# Side chains at the interface of a minibinder and the nucleoside diphosphate kinase regulator

Our target is the nucleoside diphosphate kinase regulator from Alphaproteobacteria.

Target sequence: MPSPNLFPAVTLSSDDYVRLLGLAATSAASEPDVSDYLGAELERAMVVRSGEVMPTVVAMNARVTFRNEATGRVRTVTLVYPSEADLAAGKVSVLTPIGAALIGVAEGHSICWYTRSGEAKTLTVLEVEK

Starting minibinder: PSEREVHLREMERQGEELARRHPEYAAALREVVGDAREALRLMRSGDAAARARGRKLFMRYHNRFRRIGAKIEKKEQ

Computed backbone of the complex, before any changes:
């Protein structure tokens, strides 16, 4: 029986990768834990040409539907850069715990992430729309 | 089991598998997993400050574990 995967595949377009790498570097002082998490994901990412990212992979500006595995609740958010965040519009910054966990992950995979207070969570990506 | 207990169990299983495939990382993997296990023990403390510290430590050790895993993944490519 397969165990939950601590290292689900992470795939990023070259454009997203370069921009996210800069974001993680410039945000390390203000968001040390999120930047560290994001940095680890970027370090292991498969970087491909922008047109070669599968539509089922969470990319920047994608609309992502996921399930909280503890509660069964389903949420949909749009993953954006920090300047575009808008809670009322469902736009969640990639420089947040959940945003950093989602980026580059494909439909059907479960990921482990942590709230700002350090509470552990598990979510499953159900659907990605661009 | 709690979400962190599930996460620790996964770290333990994956860490042993990675250590077998890559003995040069075995000490580092076992150390970080042990640290994460100890952080989980702190979270069961009756002291609220110790529990909060344990939560943050567990998260940071999990991130360190993931970075070791990333180095191994790159070597396998």
């Amino acid at each position: 029986m397969p165990s939950p995967n601590l290292f689900p595949a992470v795939t990023l377009s070259s454009d997203d990768y370069v921009r996210l790498l800069g974001l993680a570097a410039t945000s390390a002082a203000s968001e040390p834990d999120v930047s560290d998490y994001l940095g680890a994901e970027l370090e292991r990412a498969m970087v491909v040409r922008s047109g070669e990212v599968m539509p089922t992979v969470v990319a920047m500006n994608a609309r992502v539907t996921f399930r909280n595995e503890a509660t069964g609740r389903v949420r949909t958010v749009t993953l954006v850069y920090p300047s575009e965040a808008d809670l009322a519009a469902g736009k969640v910054s990639v420089l947040t715990p959940i945003g950093a966990a989602l980026i580059g992950v494909a439909e059907g995979h479960s990921i482990c992430w942590y709230t700002r207070s350090g509470e552990a969570k598990t979510l499953t990506v159900l659907e990605v729309e661009k | 089991p709690s979400e962190r207990e599930v996460h620790l169990r996964e770290m333990e299983r994956q860490g042993e598998e990675l250590a077998r495939r890559h003995p040069e990382y075995a000490a580092a993997l076992r150390e970080v997993v042990g640290d994460a296990r100890e952080a989980l023990r702190l979270m069961r403390s009756g002291d609220a400050a110790a529990r909060a510290r344990g939560r943050k430590l567990f998260m940071r050790y999990h991130n360190r574990f993931r970075r070791i895993g990333a180095k191994i993944e790159k070597k396998e490519q």

Every structure and every shift in binding we discuss is computed, not measured.

## Helix 3 and its neighbors on helix 1

We compare each variant with the template, the best design so far, beginning with the starting sequence. Take N63→D on helix 3, where the binder's asparagine hydrogen-bonds to target D36 and rests against Y37. The mutation is predicted to impair binding. The complex cannot be modelled reliably, but a negative charge beside D36 would plausibly be repelled.

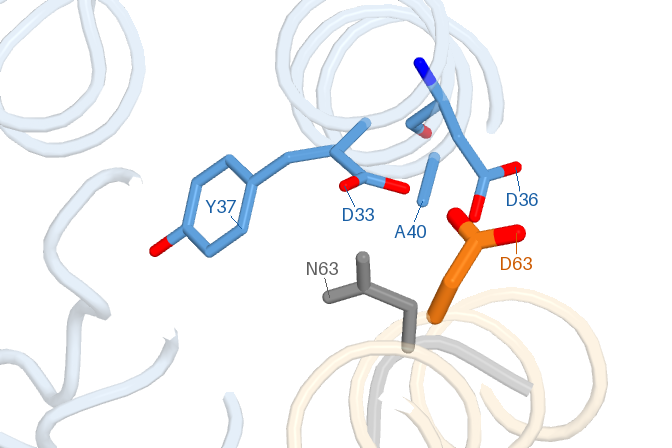
N63→D overlaid on the template's pose, with the old side chain gray, the new one orange, and target D33, D36, Y37 and A40 blue. Each close-up shows one of several predicted models, with close polar atoms joined by dashes; the text follows the consensus of the predictions, so the two can differ.

Over on helix 1, M11→I replaces a methionine that only grazes target L6. Predicted affinity is lower, and the binder's placement becomes uncertain. So faint a contact does little to explain the result.

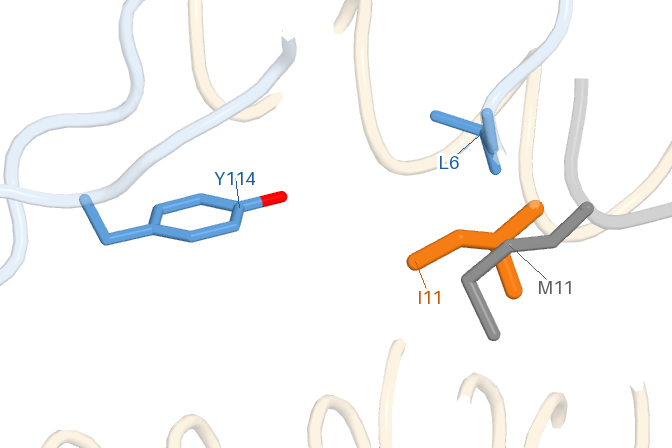
M11→I near target L6 and Y114.

Now consider R66→Y. This arginine lies against target F7 and Y37 and forms a salt bridge with E41, though it also sits near the target's positive R44. The variant is expected to be a weaker binder. We have no dependable structure, but a rigid ring may fit poorly where a flexible chain lay.

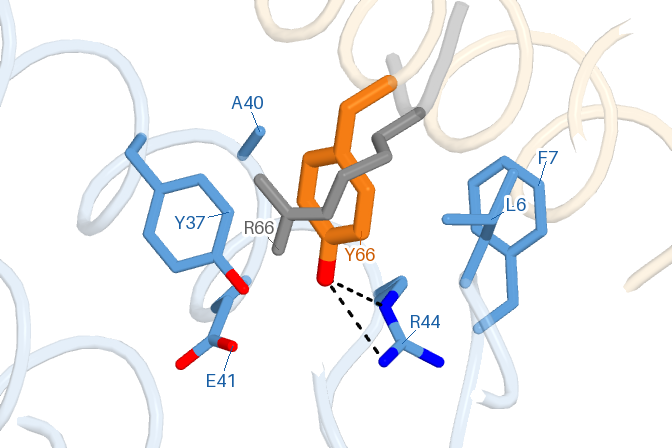
R66→Y among target F7, Y37, E41 and R44.

E10→A trims a glutamate that touches target P4 and L6. Predicted binding is essentially unchanged, so we keep the template. Alanine still reaches L6, while target F7 gains contact with binder L18 and loses it with binder R66. The carboxylate seems to contribute little.

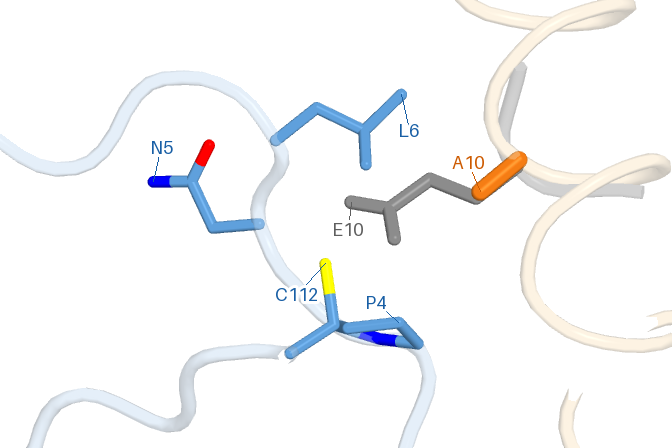
E10→A beside target P4, N5, L6 and C112.

What about F65→I, where the binder's phenylalanine leans on target F7? This is predicted to weaken binding, and no trustworthy arrangement emerges. Isoleucine is hydrophobic too, so the ring's reach or flat face probably matters.

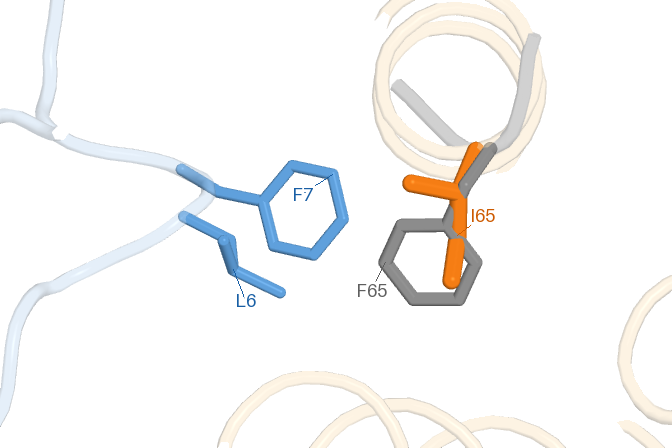
F65→I with target L6 and F7.

## Helix 3 and the target's charged surface

A70→D puts an acid in place of a small alanine nestled against target E43 and R44. Predicted binding is reduced. The new contacts are uncertain, but crowding and repulsion from E43 could outweigh any attraction to R44.

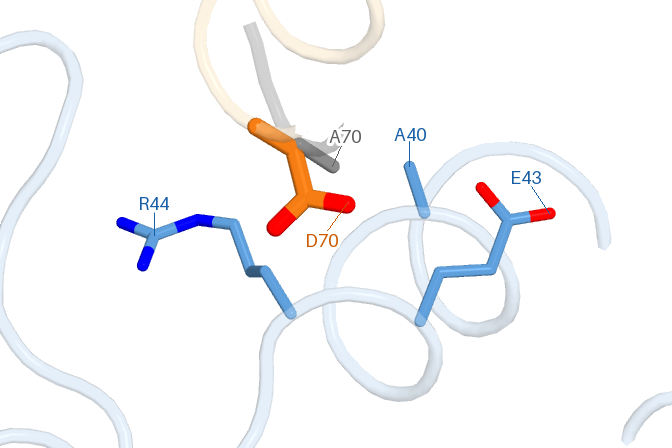
A70→D facing target A40, E43 and R44.

One turn along, K74→R changes a lysine that hydrogen-bonds to the backbone of target E43. Predicted affinity stays about level, and the template keeps lysine. Arginine merely brushes E43, suggesting that the hydrogen bond counts for little.

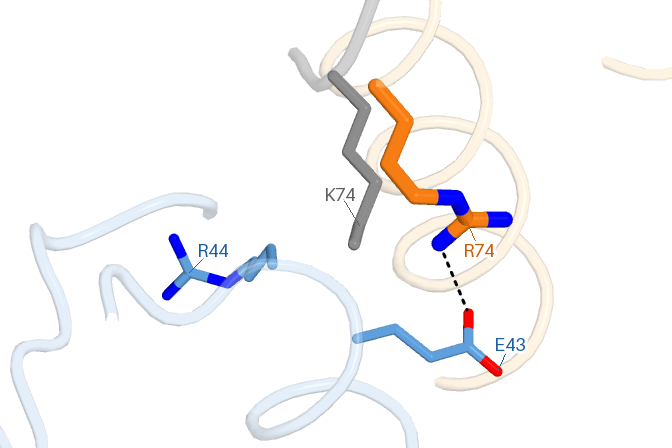
K74→R near target E43 and R44.

Next door, E73→R reverses the charge of a glutamate that scarcely reaches target R44. We see no real change in predicted binding, and the mutation is not retained. Arginine meets target F7 and hydrogen-bonds to its backbone, but brings a like charge close to R44. Binder H7 also loses its hydrogen bond to target Y114, and binder R66 its packing against target E41. Gains and costs may simply cancel.

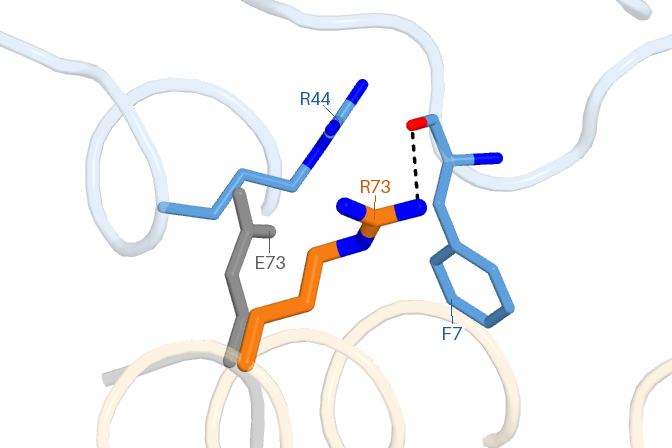
E73→R with target F7 and R44.

Toward the other end of the helix, K56→H replaces a lysine that pairs with target D33 and hydrogen-bonds to the backbone of target R116. The variant is expected to bind about as well, so the template stands. Histidine keeps the backbone bond and touches target S117, while contacts shift around binder H7, L18 and R66. The lost salt bridge appears replaceable.

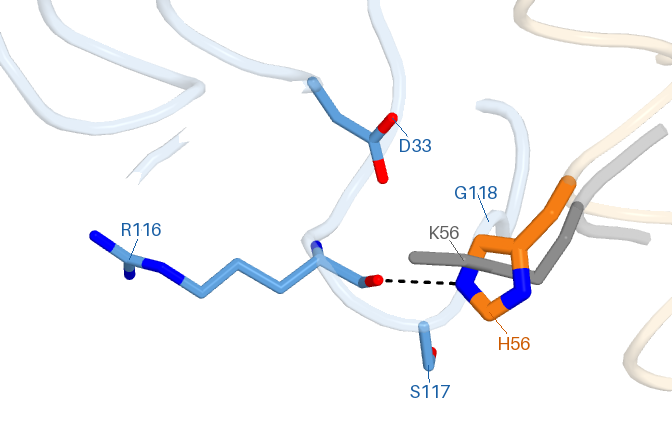
K56→H beside target D33, R116, S117 and G118.

## Helix 1, the target's N-terminal loop and its strands

Here two mutations come together, E10→F and N63→L. The glutamate contacts target P4 and L6, while the asparagine bonds to target D36 and touches Y37. The pair is predicted to impair binding, and leaves the docking unresolved. Bulk at position 10 or lost polarity at 63 could be responsible, and we cannot separate them.

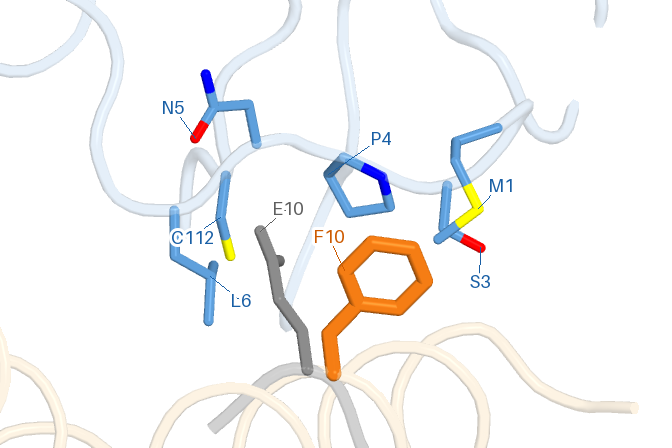
E10→F near target P4, N5, L6 and C112.

Another pair is R4→M with E10→D. The arginine hydrogen-bonds to the backbone of target G118 and lies against A120, and the glutamate again sits by target P4 and L6. Predicted affinity drops, with no reliable geometry to inspect. Methionine cannot donate that hydrogen bond, and aspartate suits helices less well than glutamate, so either might contribute.

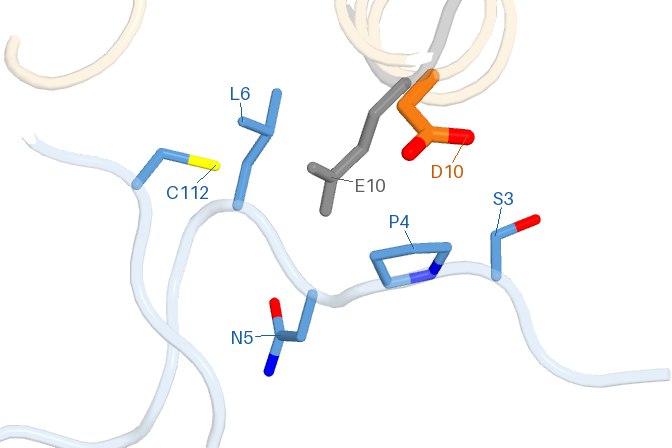
E10→D overlaid on the template's pose, near target P4, N5, L6 and C112.

H7→K exchanges a histidine that fits against target C112 and A120 and hydrogen-bonds to Y114 and T122. We expect a weaker binder from this one. Its position on the target is unclear, but lysine probably cannot reproduce the ring's combination of compact packing and directed hydrogen bonds.

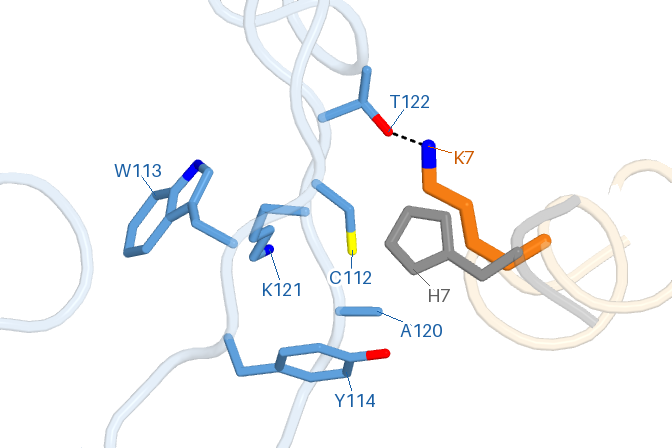
H7→K among target C112, Y114, A120 and T122.

## Around target F7

Our template is still the starting design, and E73→L changes the glutamate at the fringe of target R44. Predicted affinity is far higher, and this variant becomes the template. Leucine settles against target F7. Arginine reached that ring too, so the advantage may lie in covering it without placing a positive charge near R44.

Elsewhere, binder H7, K56 and M59 gain packing against target Y114, S117 and G118, respectively. Binder H62 loses its hydrogen bond to Y114, and binder N63 its contacts with target D36 and Y37.

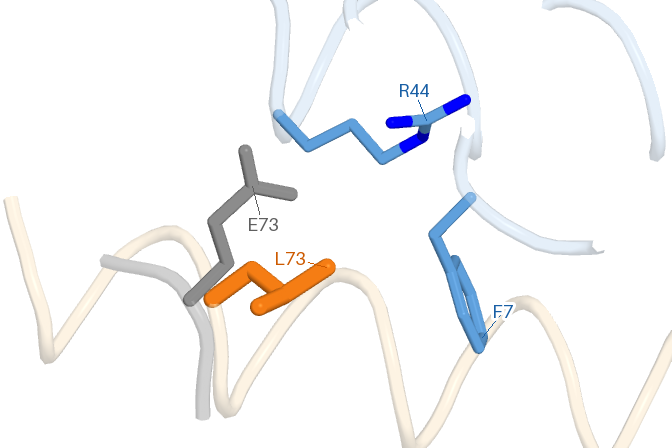
E73→L with target F7 and R44.

With L73 in place, Q14→N shortens a glutamine that rests on target L6. Predicted binding is sharply reduced, and the model offers no convincing complex. Since the amide is preserved, lost reach or asparagine's poorer fit in a helix is a likely cause.

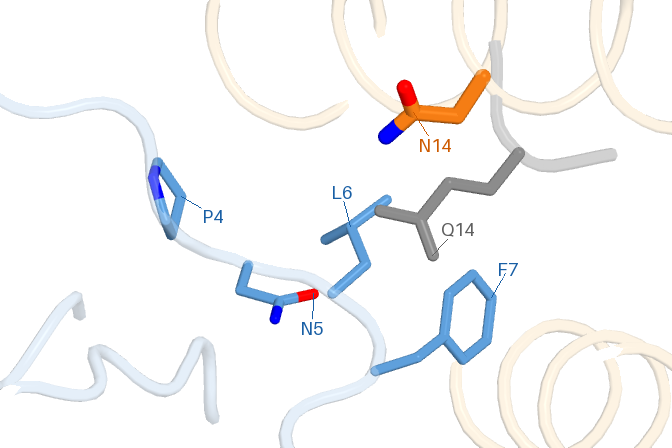
Q14→N near target P4, N5, L6 and F7.

Now take L18→F together with R66→Q. The leucine just skims target F7. The arginine contacts target F7, Y37 and E41, with a hydrogen bond to the Y37 backbone and a salt bridge to E41. The combination is predicted to strengthen binding, and both mutations join the template.

Both new side chains lie against target F7, and glutamine hydrogen-bonds to the backbone of target L6. Binder Q14 moves from L6 to F7, while binder R4 and R55 gain salt bridges to target E119. Enclosing F7 more fully may explain the gain, though we cannot credit either mutation alone.

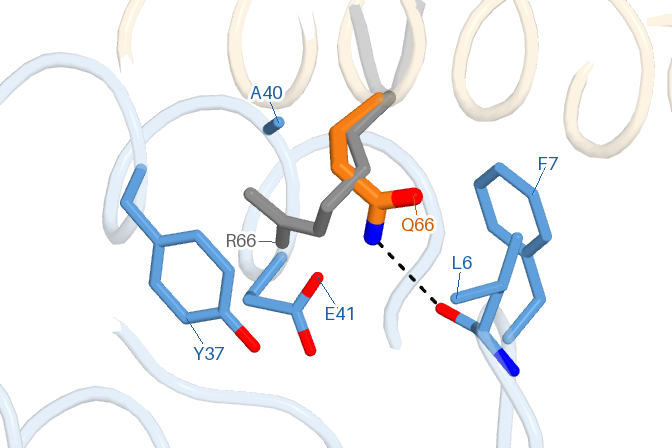
R66→Q among target L6, F7, Y37 and E41.

## The flanks, by target A120 and R44

R4→H alters an arginine that now pairs with target E119, besides bonding to the G118 backbone and touching A120. Predicted binding is improved, and we carry histidine forward. It hydrogen-bonds to the backbones of target G118 and A120 and lies along E119 and A120. That close fit may be worth more than the salt bridge it replaces.

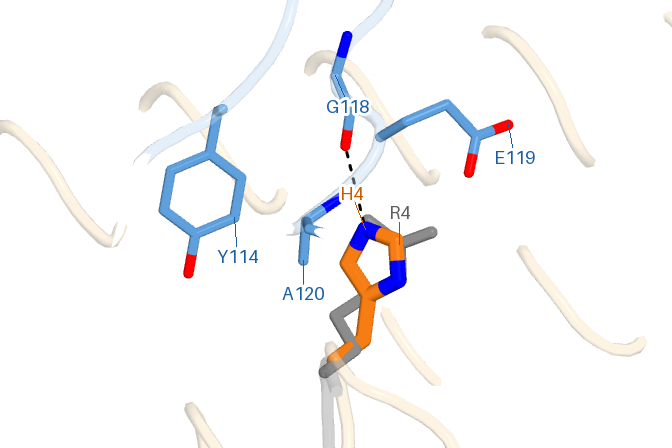
R4→H beside target Y114, G118, E119 and A120.

On the opposite flank we have G69→W with A70→Q. The glycine is in marginal contact with target F7, and the alanine sits against target A40, E43 and R44. This variant is expected to be a much weaker binder and is set aside. Without a credible structure we can only suspect that one or both larger side chains hold the surfaces apart.

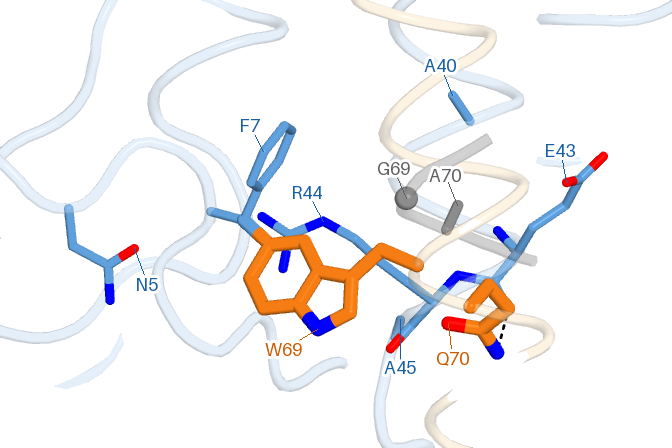
G69→W and A70→Q near target F7, A40, E43 and R44.

## The interface as a whole

The best design overall carries R4→H, L18→F, R66→Q and E73→L. Its interface is modelled with confidence, and its predicted binding is far stronger than that of the starting design.

Final sequence: PSEHEVHLREMERQGEEFARRHPEYAAALREVVGDAREALRLMRSGDAAARARGRKLFMRYHNRFQRIGAKILKKEQ

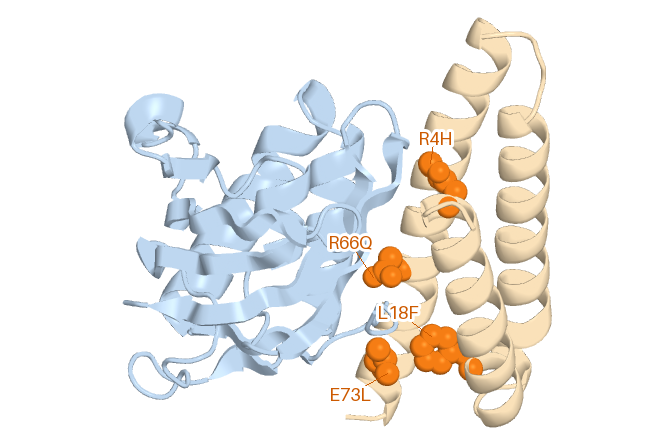
The final complex, with the target pale blue, the binder pale orange, and side chains that differ from the start as orange spheres.

So what does this target want? The predictions favor a hydrophobic surround for its F7, most clearly from leucine at binder position 73, along with phenylalanine at 65. They also favor phenylalanine at 18 combined with glutamine at 66, and glutamine over asparagine at 14. Beside target L6, methionine is preferred to isoleucine at binder position 11.

Along the target's strands, the predictions favor histidines at binder positions 4 and 7, which both pack and hydrogen-bond. Binder F58, M59 and H62 cover target Y114, and binder R60 and R67 pair with target D33 and D36, although no variant tests those roles. Binder positions 10, 56 and 74 each tolerate the single mutation tried there.

As for what to avoid, the predictions argue against acids at binder positions 63 and 70, which face target acids, against lysine at 7 or tyrosine at 66, and against enlarging 69 and 70 together. They favor keeping a neutral amide at 63 and a small side chain at 70, where the binder's helix meets the target's.